The target is a PadR family transcriptional regulator from Alphaproteobacteria.

Target sequence: MKRPVRITHSLVSLLDALSGAPAQWWHGYDLSKETGLKAGTLYPLLSRLESMGLLEARWSAPQANGRPPRHLYRLTSDGRVFVRDLIATSGAVRAT

Starting minibinder: DEEEEEKEIASIIDIVEEIAREIASLTGSREEAYELFYKNFDKILKEFKKRYKAKNGKSADEKIVEKYLDDGFDFDLEYYLPEDNQ

Predicted complex (target, then binder):
Amino acid sequence: MKRPVRITHSLVSLLDALSGAPAQWWHGYDLSKETGLKAGTLYPLLSRLESMGLLEARWSAPQANGRPPRHLYRLTSDGRVFVRDLIATSGAVRAT
Amino acid sequence: DEEEEEKEIASIIDIVEEIAREIASLTGSREEAYELFYKNFDKILKEFKKRYKAKNGKSADEKIVEKYLDDGFDFDLEYYLPEDNQ
Repeated sequence: MKRPVRITHSLVSLLDALSGAPAQWWHGYDLSKETGLKAGTLYPLLSRLESMGLLEARWSAPQANGRPPRHLYRLTSDGRVFVRDLIATSGAVRAT
Repeated sequence: DEEEEEKEIASIIDIVEEIAREIASLTGSREEAYELFYKNFDKILKEFKKRYKAKNGKSADEKIVEKYLDDGFDFDLEYYLPEDNQ
């Protein structure tokens, strides 16, 4: 079966941000600031990557000041490989 | 269907932003906004579902709502009520 994900500029921008700090757990707002993507574009892309097994989500630890936990996002091992291969493919097309 | 779910997520995020903007306007502080949202969560969820159905003609998937409602609200409070007004 063909892959369901279409490679868009928004998706590339998101993957670039995530792969630049692959050990980091990102809150969605931090990803929005880094990529310039609005929440309405960002969250569907995060869901798509998660459904493909390329992204994992975790709740943050409960905060002492009574603030609720936050969803944090990070590339999986498969996600890191996917981004590496995507970049290599884009670099391989550089002659064009 | 993956594309239908993504459209649903986008609509959830948009409606949550409407509600978050209203709550931010009413409270003026992030602490009060979180308190209002979570202490009144059942009422807010009911209002969300009403708006979602009005805009989309069908009910939202409850599992998707559970996953994105809180994240959307938290995102919007960072935008509308930033803490670092130092």

None of these binders has been made or tested, so every structure and binding effect is a prediction.

What happens when the binder takes Y34->Q, K67->W, E78->R and Y79->F together?

Prediction: Binding weakens sharply, and no reliable pose emerges. In the parent, Y34 rests on the target's P68, while K67 and E78 form salt bridges with its E50 and R70. Removing one charge and reversing the other may hurt, but no change is isolated.

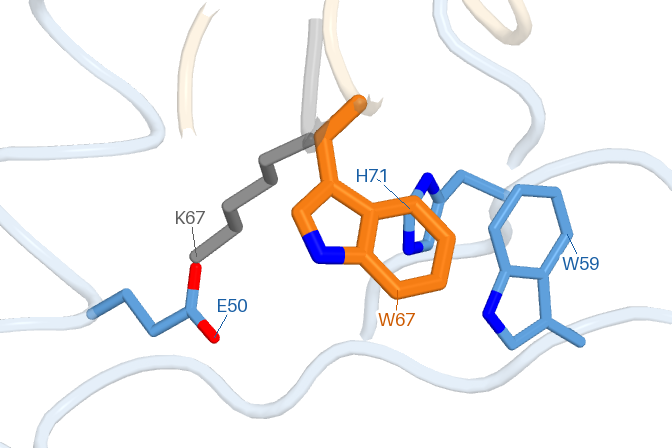
K67->W overlaid on the parent's pose near target E50, W59 and H71, with the old side chain gray, the new orange and the target blue. Dashes in these pictures mark polar contacts in a single prediction; the text counts only contacts that most of the models share.

Is there room for I9->Y in the binder's first helix?

Prediction: This design binds far more weakly, with no dependable placement. I9 sits against the target's Y43 and P44, where a bulky, polar-tipped ring probably fits poorly.

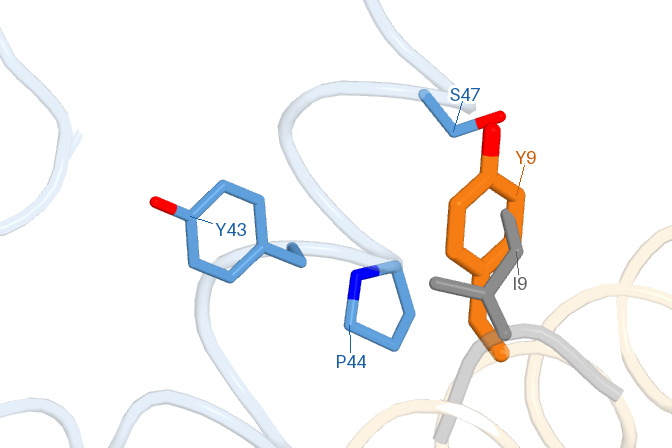
I9->Y overlaid on the parent's pose, with target Y43, P44 and S47.

How do T27->A, Y34->F, D71->I and F75->D fare?

Prediction: Together they greatly weaken binding and leave the pose uncertain. The parent's D71 hydrogen-bonds to target H71, and its F75 covers target G28, Y29, S32, A39 and Y43. Either change could matter, though the other two cannot be excluded.

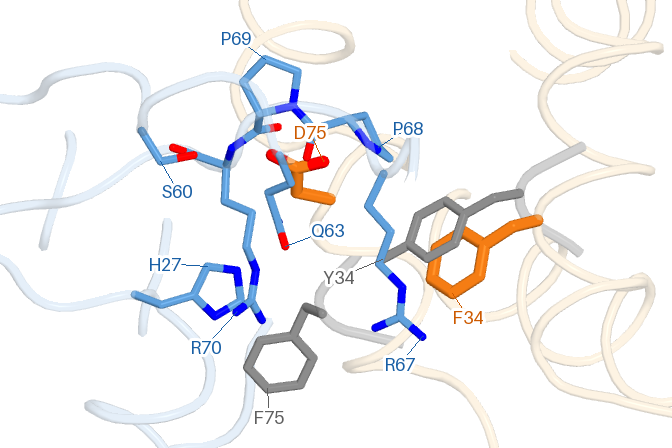
F75->D and Y34->F overlaid on the parent's pose, near target H27, P68 and R70.

What about D70->E and Y79->E in the third helix?

Prediction: The pair strengthens binding and becomes the parent. E70 now grazes target P68, while E79, like the tyrosine, only brushes target Y29. Binder K67 gains contact with target H71, but binder Y68 and D74 lose hydrogen bonds. These contacts do not clearly explain the gain.

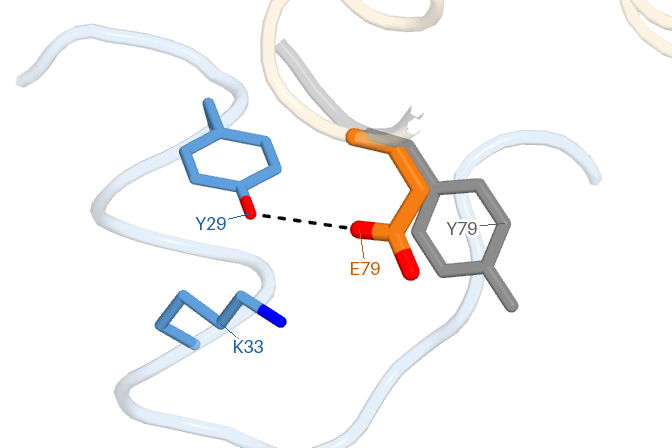
Y79->E beside target Y29 and K33.

What does D71->I do alone?

Prediction: It weakens binding severely, leaving no trustworthy pose. Isoleucine cannot make the aspartate's hydrogen bond to target H71, which this parent may depend on.

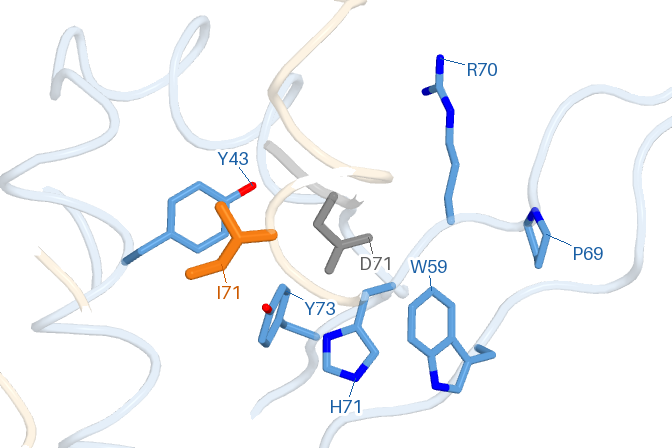
D71->I among target Y43, W59 and H71.

Suppose we try two tyrosines, F75->Y and E79->Y?

Prediction: Binding is much weaker. Y75 keeps the phenylalanine's neighbours and hydrogen-bonds to target S32, and Y79 lies against target Y29. Elsewhere, binder Y38 and K67 lose packing on target P68 and H71. Burying a hydroxyl may be costly, but the two effects cannot be separated.

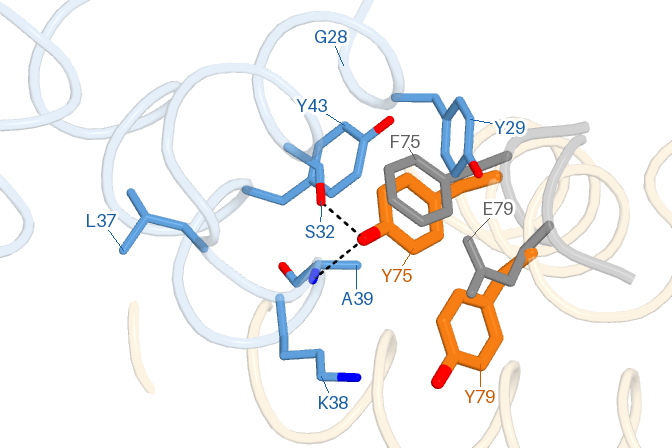
F75->Y and E79->Y with target Y29, S32, A39 and Y43.

Does E2->Q, at the start of the first helix, matter?

Prediction: It strengthens binding and is carried forward. The residue's hydrogen bond moves from target S51 to S47. A neutral amide can both donate and accept hydrogen bonds, which may suit these serines.

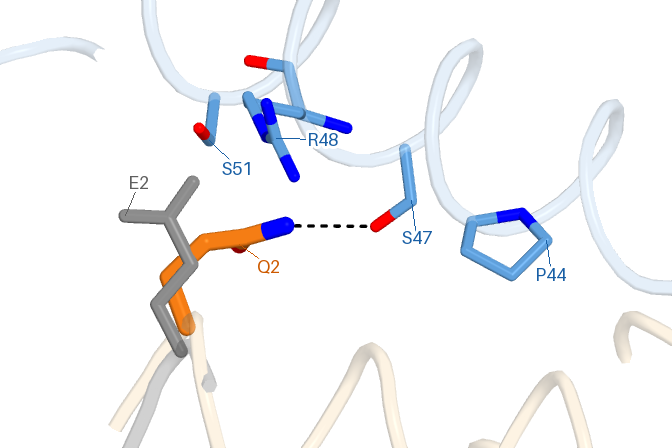
E2->Q near target S47, R48 and S51.

What follows from D74->G with E79->K?

Prediction: Binding weakens substantially. D74's salt bridge to target R70 gives way to a backbone hydrogen bond, and K79 loses the hydrogen bond that E79 makes to target Y29 in this parent. Two acids are gone from a basic stretch of the target, a plausible cause.

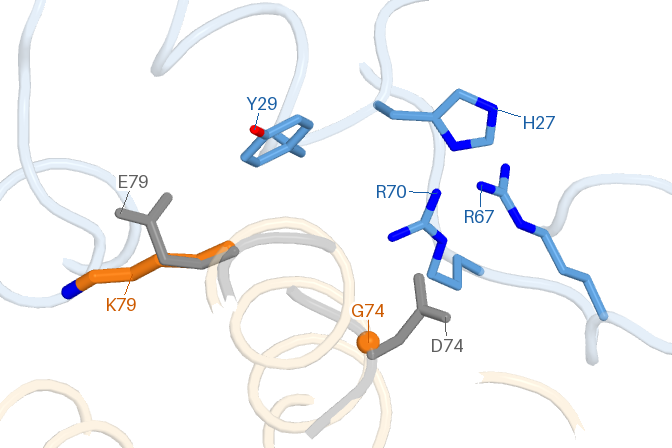
D74->G and E79->K with target H27, Y29 and R70.

And the hydrophobic pair Q2->F and E79->V?

Prediction: Binding is essentially unchanged, so the parent stays. F2 gives up the hydrogen bond to target S47 and just skims S51, while V79 replaces a hydrogen bond to target Y29 with packing. Neither bond appears indispensable, although the changes could offset each other.

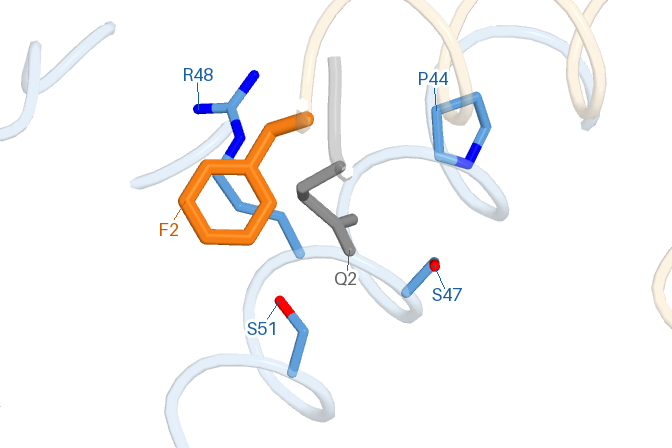
Q2->F near target S47, R48 and S51.

How does D71->I fare alongside D74->G, E78->Q and N85->Y?

Prediction: This combination strengthens binding and is the new parent. I71 nestles among target Y43, W59 and H71, an aromatic patch suited to a hydrophobic side chain. Positions 74 and 78 lose their salt bridges to target R70, and Y85 finds no lasting contact. Meanwhile, binder E70 reaches target W59, and binder E79 pairs with target K33.

Both D71->I and D74->G appeared in much weaker designs, so their value seems to depend on the surrounding sequence. No single change can take the credit.

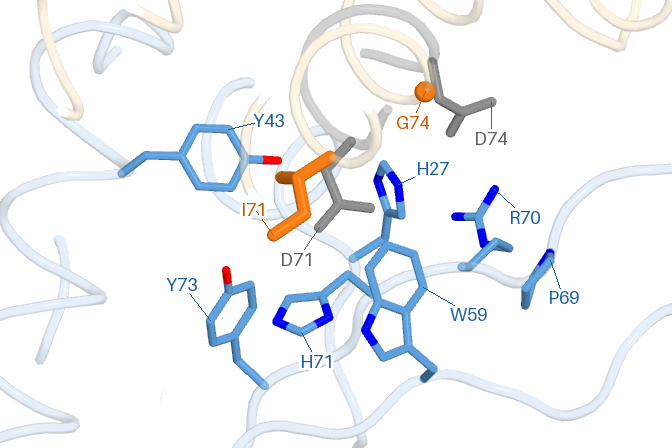
D71->I and D74->G with target Y43, W59, R70 and H71.

What would you expect from L26->K with F75->D?

Prediction: A large loss of binding strength. Position 26 stays clear of the target. D75 hydrogen-bonds to target H27 and Y43 but abandons G28, S32 and A39, and binder E83 loses its salt bridge to target R67. Suspicion falls on the missing ring.

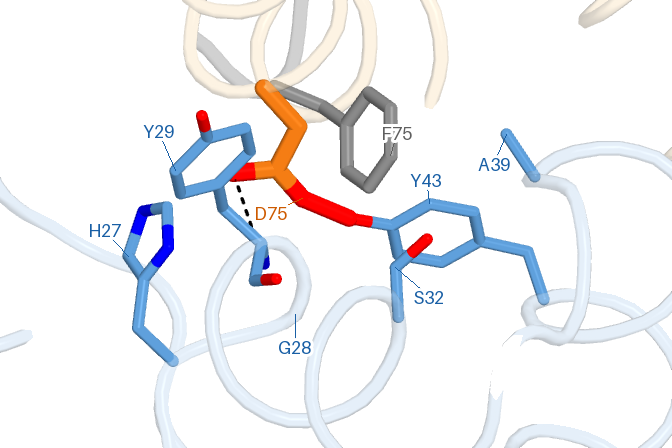
F75->D with target H27, Y29, A39 and Y43.

What about F75->D by itself?

Prediction: That change alone weakens binding greatly. The aspartate leaves the ring's site for a hydrogen bond to target H27 and a salt bridge to R70, while binder E79 and E83 lose their salt bridges. The new polar contacts apparently cannot replace broad packing.

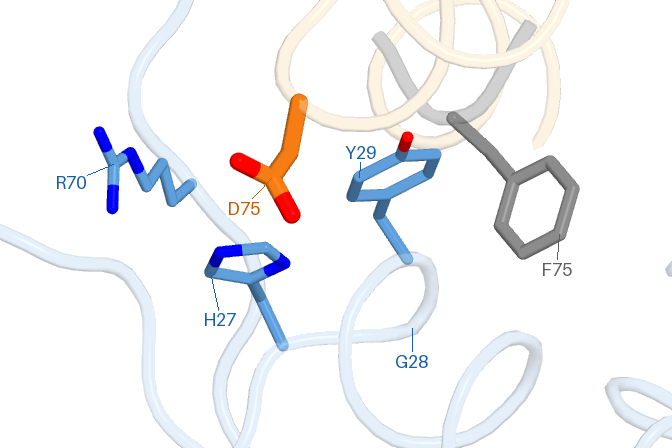
F75->D with the parent overlaid on the new pose, near target H27, Y29 and R70.

Does the answer differ when L77->M accompanies F75->D?

Prediction: Again binding is far weaker. Like the leucine, M77 has no stable contact with the target. D75 pairs with target R70 and leaves the ring's site vacant, probably the same problem as before.

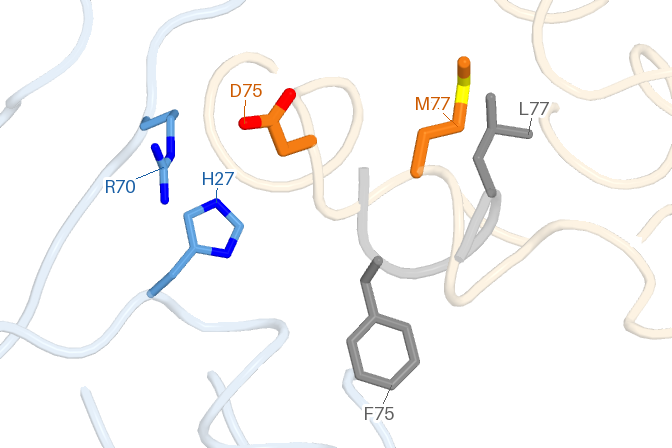
F75->D and L77->M with the parent overlaid on the new pose, near target H27 and R70.

Where do E31->K and Q78->E take us?

Prediction: They strengthen binding, and both are kept. E78 restores the salt bridge to target R70 and packs against H27 as well as Y29. Binder Y85 now settles on the target's G66, R67 and P68. The recovered charge pair is a likely contributor, though K31, which stays off the interface, could act indirectly.

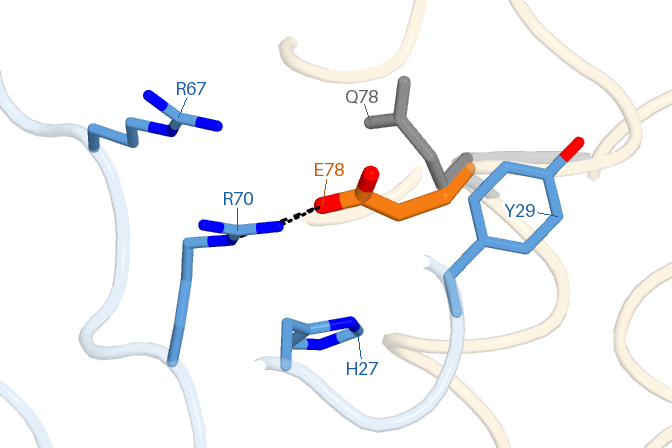
Q78->E with target H27, Y29, R67 and R70.

How about the hydrophobic swap F75->L?

Prediction: Binding weakens markedly. Leucine still touches target Y29, A39 and Y43 but misses G28 and S32, and binder Y85 slips off target G66 and P68. The site seems to need the reach of a flat ring as well as hydrophobicity.

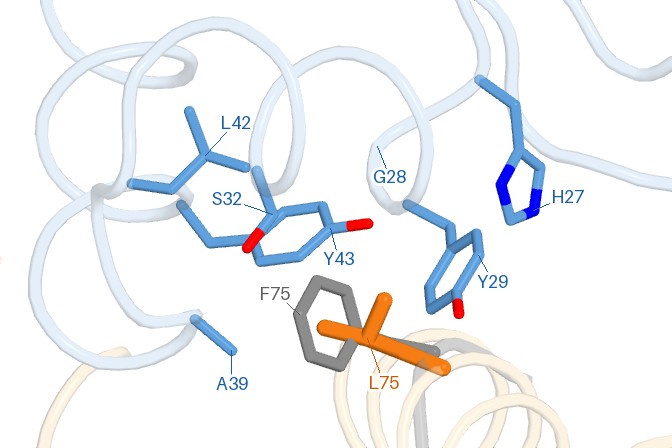
F75->L among target G28, Y29, S32, A39 and Y43.

What happens with Q2->F and E78->P?

Prediction: The result is much weaker binding. F2 exchanges the hydrogen bond to target S47 for contact with R3. P78 loses target H27, Y29 and R70, and binder Y85 lets go of the target loop. Since Q2->F appeared earlier without net harm, the likelier cause is proline, which removes a charge and tends to disrupt helices.

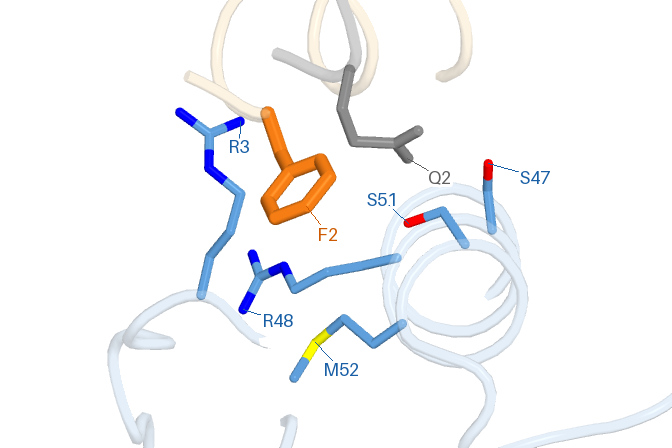
Q2->F near target R3, S47 and S51.

The best design overall is the parent produced by E31->K and Q78->E. It differs from the start by E2->Q, E31->K, D70->E, D71->I, D74->G, Y79->E and N85->Y, and is predicted to bind far more strongly, with a confidently modelled interface.

Final sequence: DQEEEEKEIASIIDIVEEIAREIASLTGSRKEAYELFYKNFDKILKEFKKRYKAKNGKSADEKIVEKYLEIGFGFDLEEYLPEDYQ

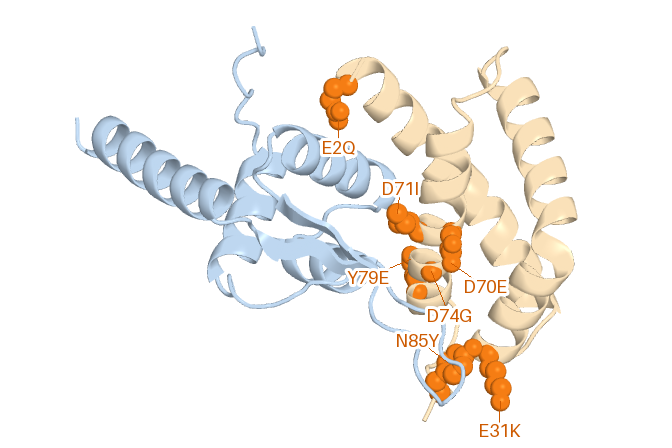
The final complex, with the target pale blue, the binder pale orange and side chains that differ from the start as orange spheres.

So what does this target want? The predictions favor a hydrophobic centre around its Y43. Binder F75 spreads from there across target G28, Y29, S32 and A39, with compact binder I9 and I13 alongside. Binder I71 extends this centre to target W59 and H71, but is favored only in combination with other changes.

Around the centre, the favored design matches charges: binder E6, K67, E78 and E83 meet target R48, E50, R70 and R67, respectively. A neutral amide at binder position 2 reaches target S47, and binder Y34, Y38 and Y85 rest on the target loop around P68. Several of these contacts were never varied alone, so their individual worth is uncertain.

The predictions argue most clearly against aspartate or leucine at binder position 75 and tyrosine at 9. Tyrosine at 75, arginine or proline at 78 and lysine at 79 also deserve caution, though each appeared only with other changes.